# Tuning a minibinder against a DUF4304 protein

The target is a DUF4304 domain-containing protein from Sphingomonadaceae.

Target sequence: MAYAETTTVAVEKSIAEIIGLLKKAGAVRIGQVEEPGSFTIEFFLSDRRIRFCVILPAIDEMPSVDGRGSTLTAQRRRDILAQRHRQRARALLLVIKAKLESVESRVETFEQAFLANVVLPGGATVYDSISAPIADQYAGGTPGQLRLESGGR

Starting minibinder: MSTDFDEVYKKALELLKEGLELDSDYEPDGKSPNPDDKYFYFRFRLESKGTKAFARAIYDVEKDDFSYYSLRQ

Here is the predicted structure of the unmutated complex.
Amino acid sequence: MAYAETTTVAVEKSIAEIIGLLKKAGAVRIGQVEEPGSFTIEFFLSDRRIRFCVILPAIDEMPSVDGRGSTLTAQRRRDILAQRHRQRARALLLVIKAKLESVESRVETFEQAFLANVVLPGGATVYDSISAPIADQYAGGTPGQLRLESGGR
Amino acid sequence: MSTDFDEVYKKALELLKEGLELDSDYEPDGKSPNPDDKYFYFRFRLESKGTKAFARAIYDVEKDDFSYYSLRQ
């Protein structure tokens, strides 16, 4: 069962709650970017720029049949889609809240809790830069220190 | 507490370009702040990749920094 799978909270309300938490934590330059197929929350806190980009599923990713094998109506597929969007926005809120709590309780440092989402000077996140090298090491690549990919110029 | 509106306006443009990677020329459309306001509000109408977009930025005079920005396509 996915976390927040049954939420009824609107996407915009979950985002407003995220912004409120970030303001309370002392973040500045809190950015809310909405594009077709995604929304992004950025902010500056503890001398780091942080980015969470949430990819939203599209209608063609929704089921075409119900549990009985009958074709779902277009309206039913749109309702399922809206629920998936609400679920993803709510899940992000819970992730950010937990990371902030972990930092406040000294379970983690800020940099530990948010490391993957720190934006590097080239505009990519740490995750974007390290995910392929990590996968390569698990597939039998070169042992040793992981290297971050440089921003191109 | 003296704040240069034109400087803050240029900073708002830079904030939006940096955070949003806009690749089109755009025509800014900002709300002129009152000198006594604690917050300056900026609005921009712009076009990115053939699609109209609306952006906002909120500047906090006391902190001398932006508190919030948004883009909607």

All structures and binding changes here are computational predictions, not laboratory observations.

## Step 1: Y68W and Y69H

Carrying Y68W and Y69H, the modelled complex appears far less stable than the starting one. Both tyrosines sit on the binder's third strand. Tyr68 rests against target Ile19 and Ile30 and hydrogen-bonds to Gln32, while Tyr69 lies over target Arg29 through Gly31 and hydrogen-bonds to Glu42.

The variant cannot be placed reliably on the target. Tryptophan may be too bulky, or histidine too small and polar. The starting design remains the current lead.

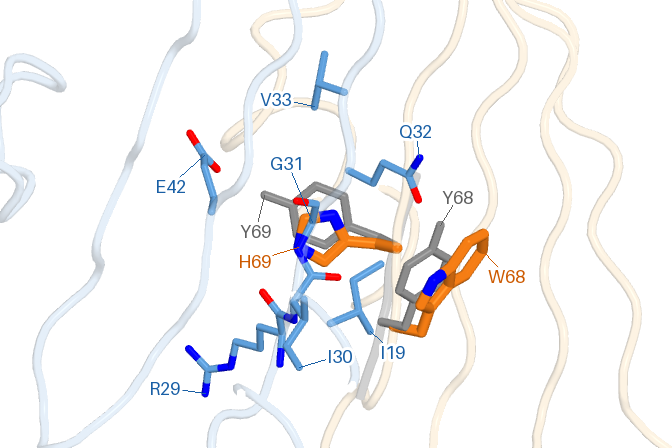
Y68W and Y69H overlaid on the earlier pose near target Ile19, Ile30, Gln32 and Glu42, with old side chains gray, new ones orange and target residues blue. Throughout, dashed lines are the polar contacts of just the one model drawn; a bond that most other predictions lack is treated as absent in the text.

## Step 2: G19A and L71V

With G19A and L71V, predicted binding is about unchanged. Valine keeps the third strand's backbone hydrogen bonds to target Gln32 and Glu34 and, like leucine, touches target Val33, so a smaller hydrophobic side chain seems adequate. In the binder's first helix, Ala19 only grazes target Glu42 and Arg49, as glycine does. Neither mutation is kept.

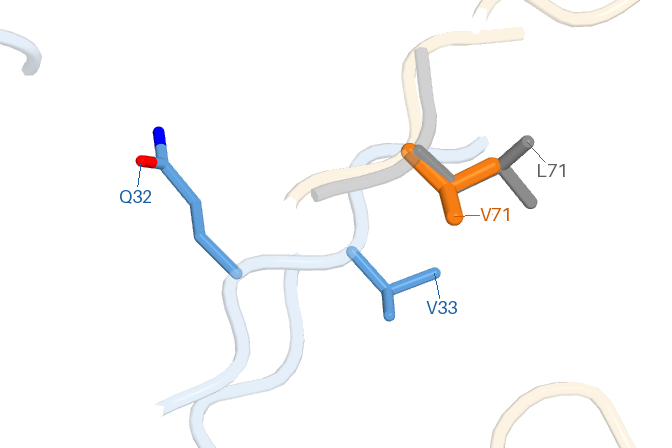
L71V beside target Gln32 and Val33.

## Step 3: G19Y and Q73Y

If G19Y and Q73Y are tested, they are expected to come out roughly level with the current lead. At the binder's tail, Tyr73 retains the backbone hydrogen bond to target Glu34 and adds contact with Glu35. Binder Tyr19 hardly reaches the target, and binder Leu20 loses touch with target Val33. Gain and loss may cancel, and the lead stays.

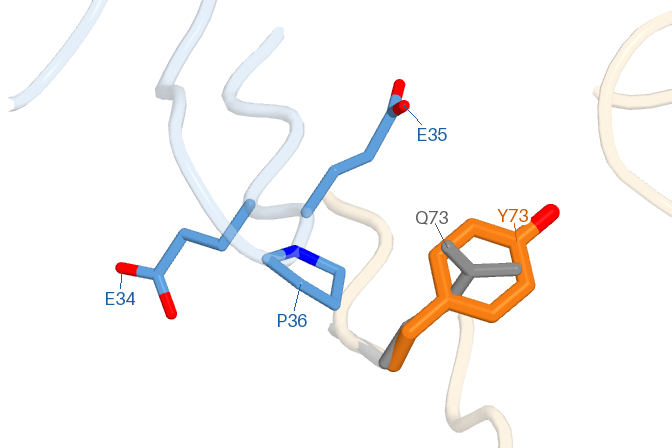
Q73Y near target Glu34, Glu35 and Pro36.

## Step 4: L71V and Q73R

It seems that L71V and Q73R, placed in the current lead, matter little for predicted binding. Binder Val71 again preserves leucine's contacts, while Arg73 keeps its backbone bond and gains a salt bridge to target Glu35. A charge pair at a chain end may be worth little because water competes for both partners. The pair is set aside.

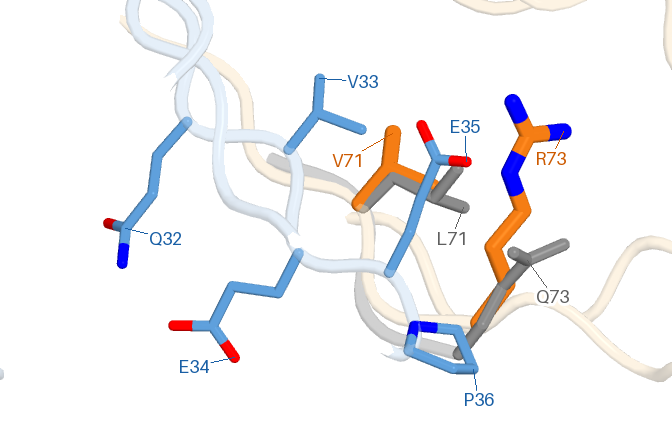
L71V and Q73R along target Gln32 through Pro36.

## Step 5: S67D and Y68W

For binding to the target, S67D with Y68W is predicted to be very harmful. In the lead, binder Ser67 makes a backbone hydrogen bond to target Ile30, which binder Tyr68 also leans on. The variant has no dependable binding position and is dropped. Tryptophan at 68 now features in both large losses, making it a suspect, though aspartate could contribute.

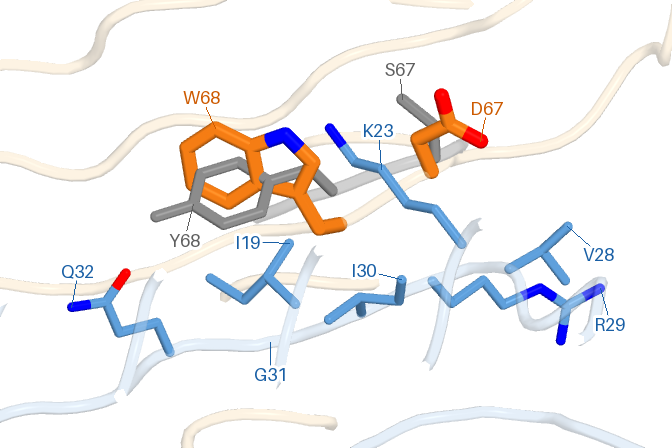
S67D and Y68W overlaid on the earlier pose near target Ile19, Lys23, Ile30 and Gln32.

## Step 6: D65Y and Q73Y

Carrying D65Y and Q73Y, the computed complex appears much less stable than the current lead, which stays. Binder Asp65, on the third strand, forms a salt bridge with target Arg29 that neutral tyrosine cannot replace. The variant's contacts are too uncertain to read, but Q73Y is tolerated in step 3, so losing the aspartate is the likelier cause.

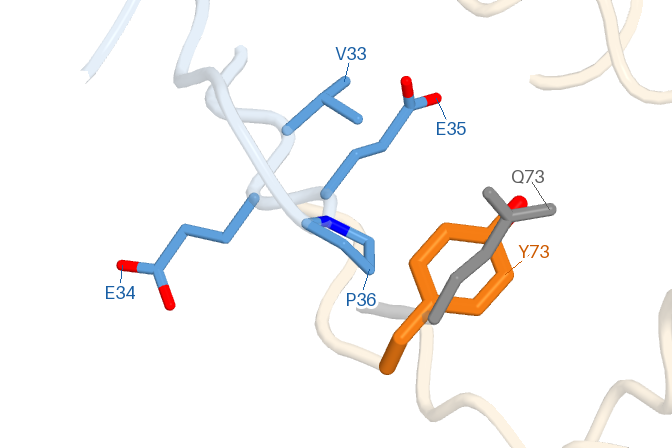
Q73Y with target Val33 through Pro36.

## Step 7: S67E and L71I

With S67E and L71I, predicted binding improves on the current lead. Where binder Ser67 offers only a backbone bond to target Ile30, Glu67 also reaches Lys23 on a target helix, forming a salt bridge, and adds a backbone bond to target Arg29. Binder Ile71 keeps leucine's contacts, although Leu20 slips off target Val33.

Glutamate's length and charge offer a natural explanation, but isoleucine's preference for strands could also help. Both mutations enter the new lead.

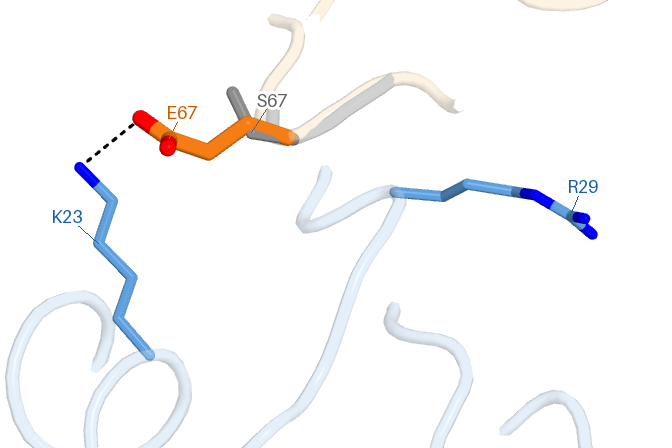
S67E with target Lys23 and Arg29.

## Step 8: E67L and Y69R

If E67L and Y69R are tested, they are expected to fall far behind the current lead. Leucine cannot form the salt bridge to target Lys23, and arginine replaces an aromatic ring with a positive charge next to target Arg29. Either could explain why no convincing bound arrangement emerges. Both are discarded.

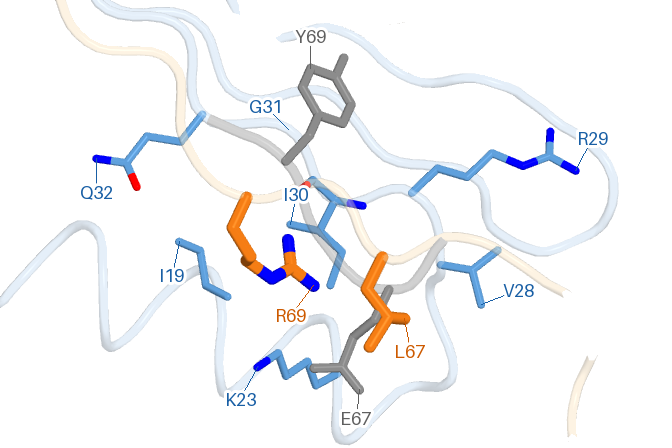
E67L and Y69R overlaid on the earlier pose near target Lys23 and Arg29 through Gln32.

## Step 9: D65E and Q73E

It seems that D65E and Q73E are strongly unfavorable to predicted binding, so the lead stands. Binder Glu65 keeps its charge, but its extra length may spoil the pairing with target Arg29. Binder Glu73 puts a negative charge near target Glu34 and Glu35, where repulsion is plausible. Without a trustworthy structure, both ideas remain inferences.

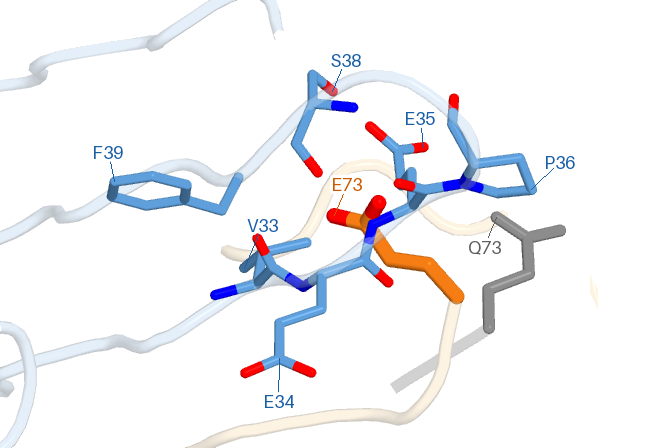
Q73E overlaid on the earlier pose near target Glu34, Glu35 and Pro36.

## Step 10: Y68K and I71M

For modelled binding, Y68K with I71M is very damaging. Lysine removes the binder ring that meets target Ile19 and the hydroxyl suited to bonding with Gln32. Methionine replaces the branched side chain against target Val33 with a more flexible one. The variant's placement is unresolved, the two effects cannot be separated, and neither mutation is retained.

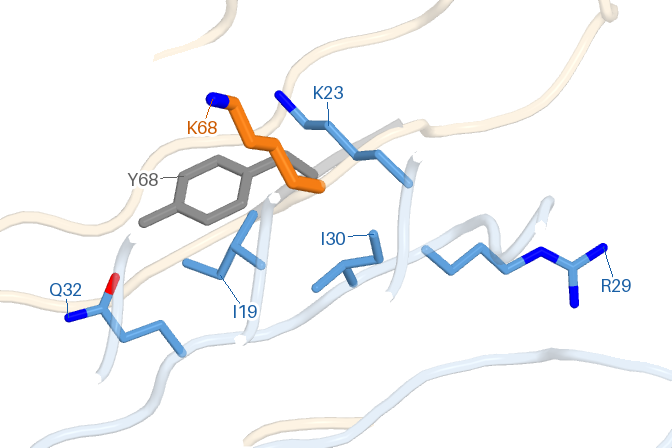
Y68K overlaid on the earlier pose near target Ile19, Lys23 and Gln32.

## Step 11: G19A and Y69F

Carrying G19A and Y69F, the modelled complex appears more stable than the current lead. Binder Phe69 gives up tyrosine's hydrogen bond to target Glu42 but keeps its backbone bonds and still covers target Arg29 through Gly31, suggesting that the hydroxyl is dispensable. Binder Ala19 only brushes the target, while neighboring Glu18 gains a backbone hydrogen bond to target Arg49.

G19A brings no evident gain in step 2, which hints at Y69F, but the surrounding sequence differs. Both are carried forward.

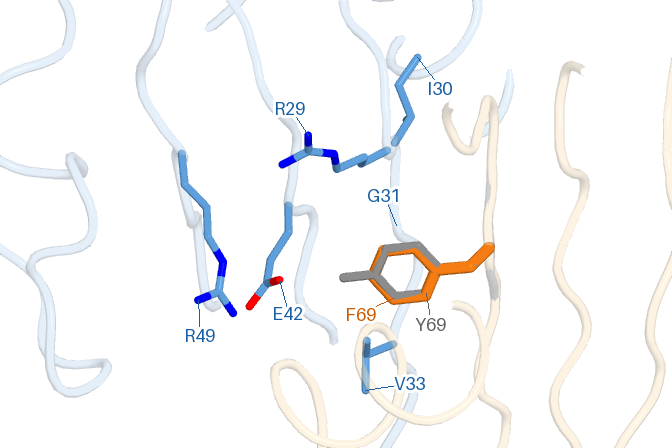
Y69F with target Arg29, Ile30, Gly31 and Glu42.

## Step 12: L20M and F66N

With L20M and F66N, predicted binding deteriorates sharply, and the lead is unchanged. In the lead, loop residue Leu20 touches target Glu35, and Phe66 bonds through its backbone to target Arg29. Asparagine could make that bond too, so the contacts do not readily explain the variant's uncertain placement. Perhaps asparagine, a poor strand former, unsettles the binder's fold, though methionine may share the blame.

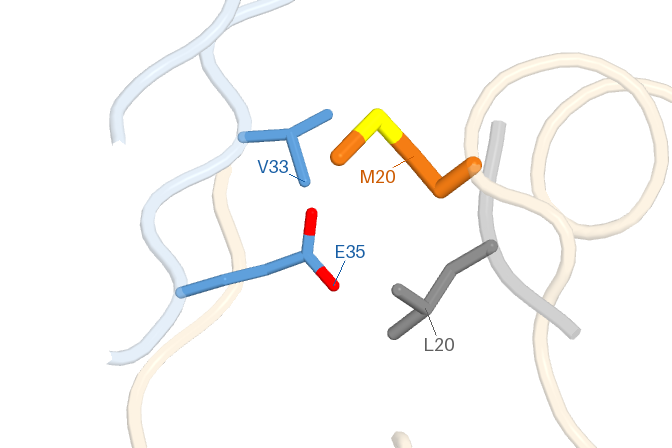
L20M overlaid on the earlier pose near target Val33 and Glu35.

## Step 13: E67D and R72N

If E67D and R72N are tested, they are predicted to trail the current lead by a wide margin. Aspartate is shorter than binder Glu67 and may not reach target Lys23, which would also fit step 5. Binder Arg72 only skims target Glu34, but asparagine there removes a complementary charge and may weaken the strand. No clear binding mode appears, and both mutations are dropped.

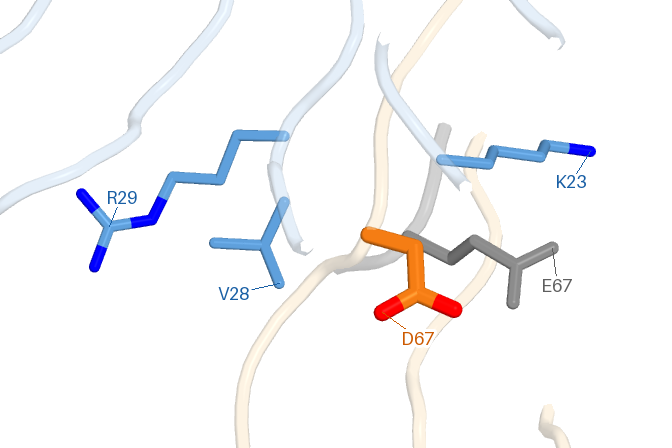
E67D overlaid on the earlier pose near target Lys23, Val28 and Arg29.

## Step 14: Y68H and Q73E

It seems that Y68H and Q73E are highly unfavorable to computed binding. Histidine may be unable to match binder Tyr68 in touching target Ile19 while bonding to Gln32. Binder Gln73 sits against target Pro36, and glutamate there again brings like charges together near target Glu34. The variant's geometry is too doubtful to decide between these causes, and the lead stays.

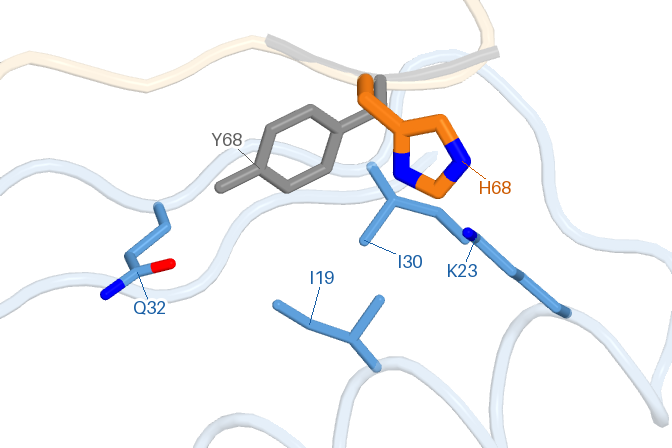
Y68H overlaid on the earlier pose near target Ile19, Ile30 and Gln32.

## Step 15: L46A and S70T

For binding to the target, L46A with S70T is predicted to be beneficial. Position 46, on the binder's first strand, has no lasting target contact either way, and Thr70, like serine, only grazes target Gln32. Elsewhere, binder Leu20 regains target Val33, and binder Asp65 picks up target Val28.

The effect may be indirect: threonine favors strands, and alanine could change how the binder packs internally. Both join the lead.

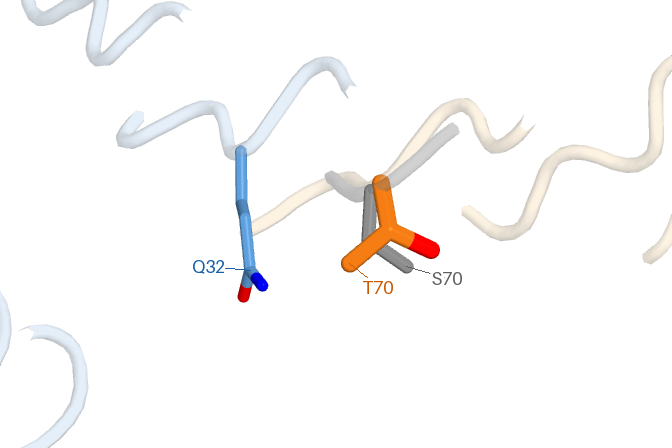
S70T beside target Gln32.

## Step 16: Y9F and S48D

Carrying Y9F and S48D, the modelled complex appears about as stable as the current lead. One mutation removes a hydroxyl from the binder's first helix, and the other adds a charge to its first strand. Neither site steadily engages the target before or after, which probably explains the result. Neither is adopted.

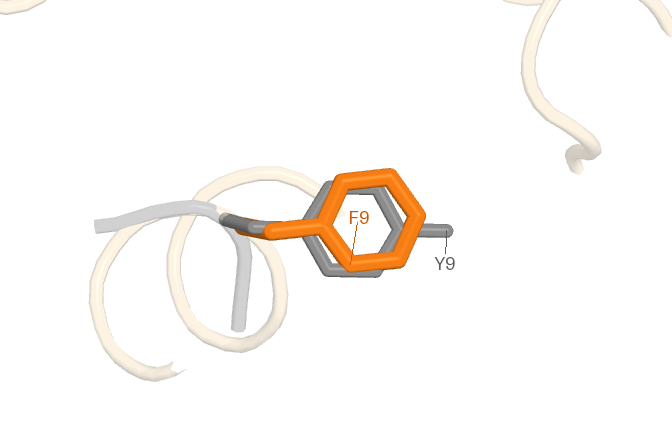
Y9F, with no target residue near enough to draw.

## What this target wants

The best design comes from step 15 and carries G19A, L46A, S67E, Y69F, S70T and L71I. It is predicted to bind far better than the start, with a confidently modelled interface.

Final sequence: MSTDFDEVYKKALELLKEALELDSDYEPDGKSPNPDDKYFYFRFRAESKGTKAFARAIYDVEKDDFEYFTIRQ

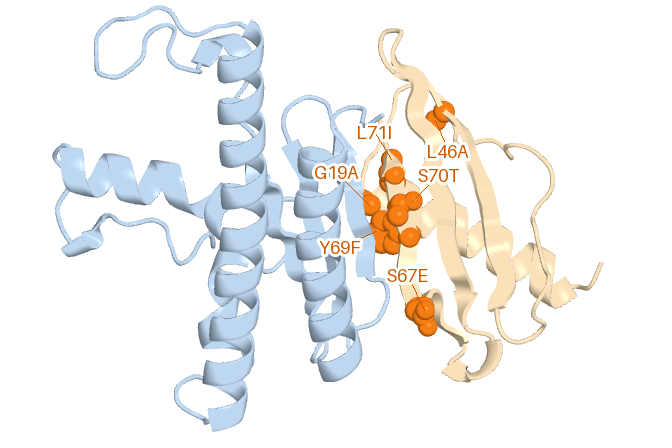
The final complex, with the target pale blue, the binder pale orange and side chains that differ from the start as orange spheres.

The predictions favor a binder strand whose backbone pairs with target Arg29 through Glu34. Along it, they favor Asp65 opposite target Arg29, the longer Glu67 reaching target Lys23, Tyr68 against target Ile19 and Gln32, and an aromatic ring at 69, where phenylalanine suffices. Threonine suits binder position 70, and a branched hydrophobic residue at 71 covers target Val33. In the final model, binder Arg72 also forms a salt bridge with target Glu34, while binder Leu15, Glu18 and Leu20 add contacts from outside the strand.

Binder position 73 accepts glutamine, tyrosine or arginine, but both variants with glutamate there fare badly. The predictions also disfavor variants that replace Asp65 or Tyr68, put aspartate or leucine at 67, put histidine or arginine at 69, or introduce asparagine into the strand. Because every mutation is tried with a partner, these preferences are inferred from pairs.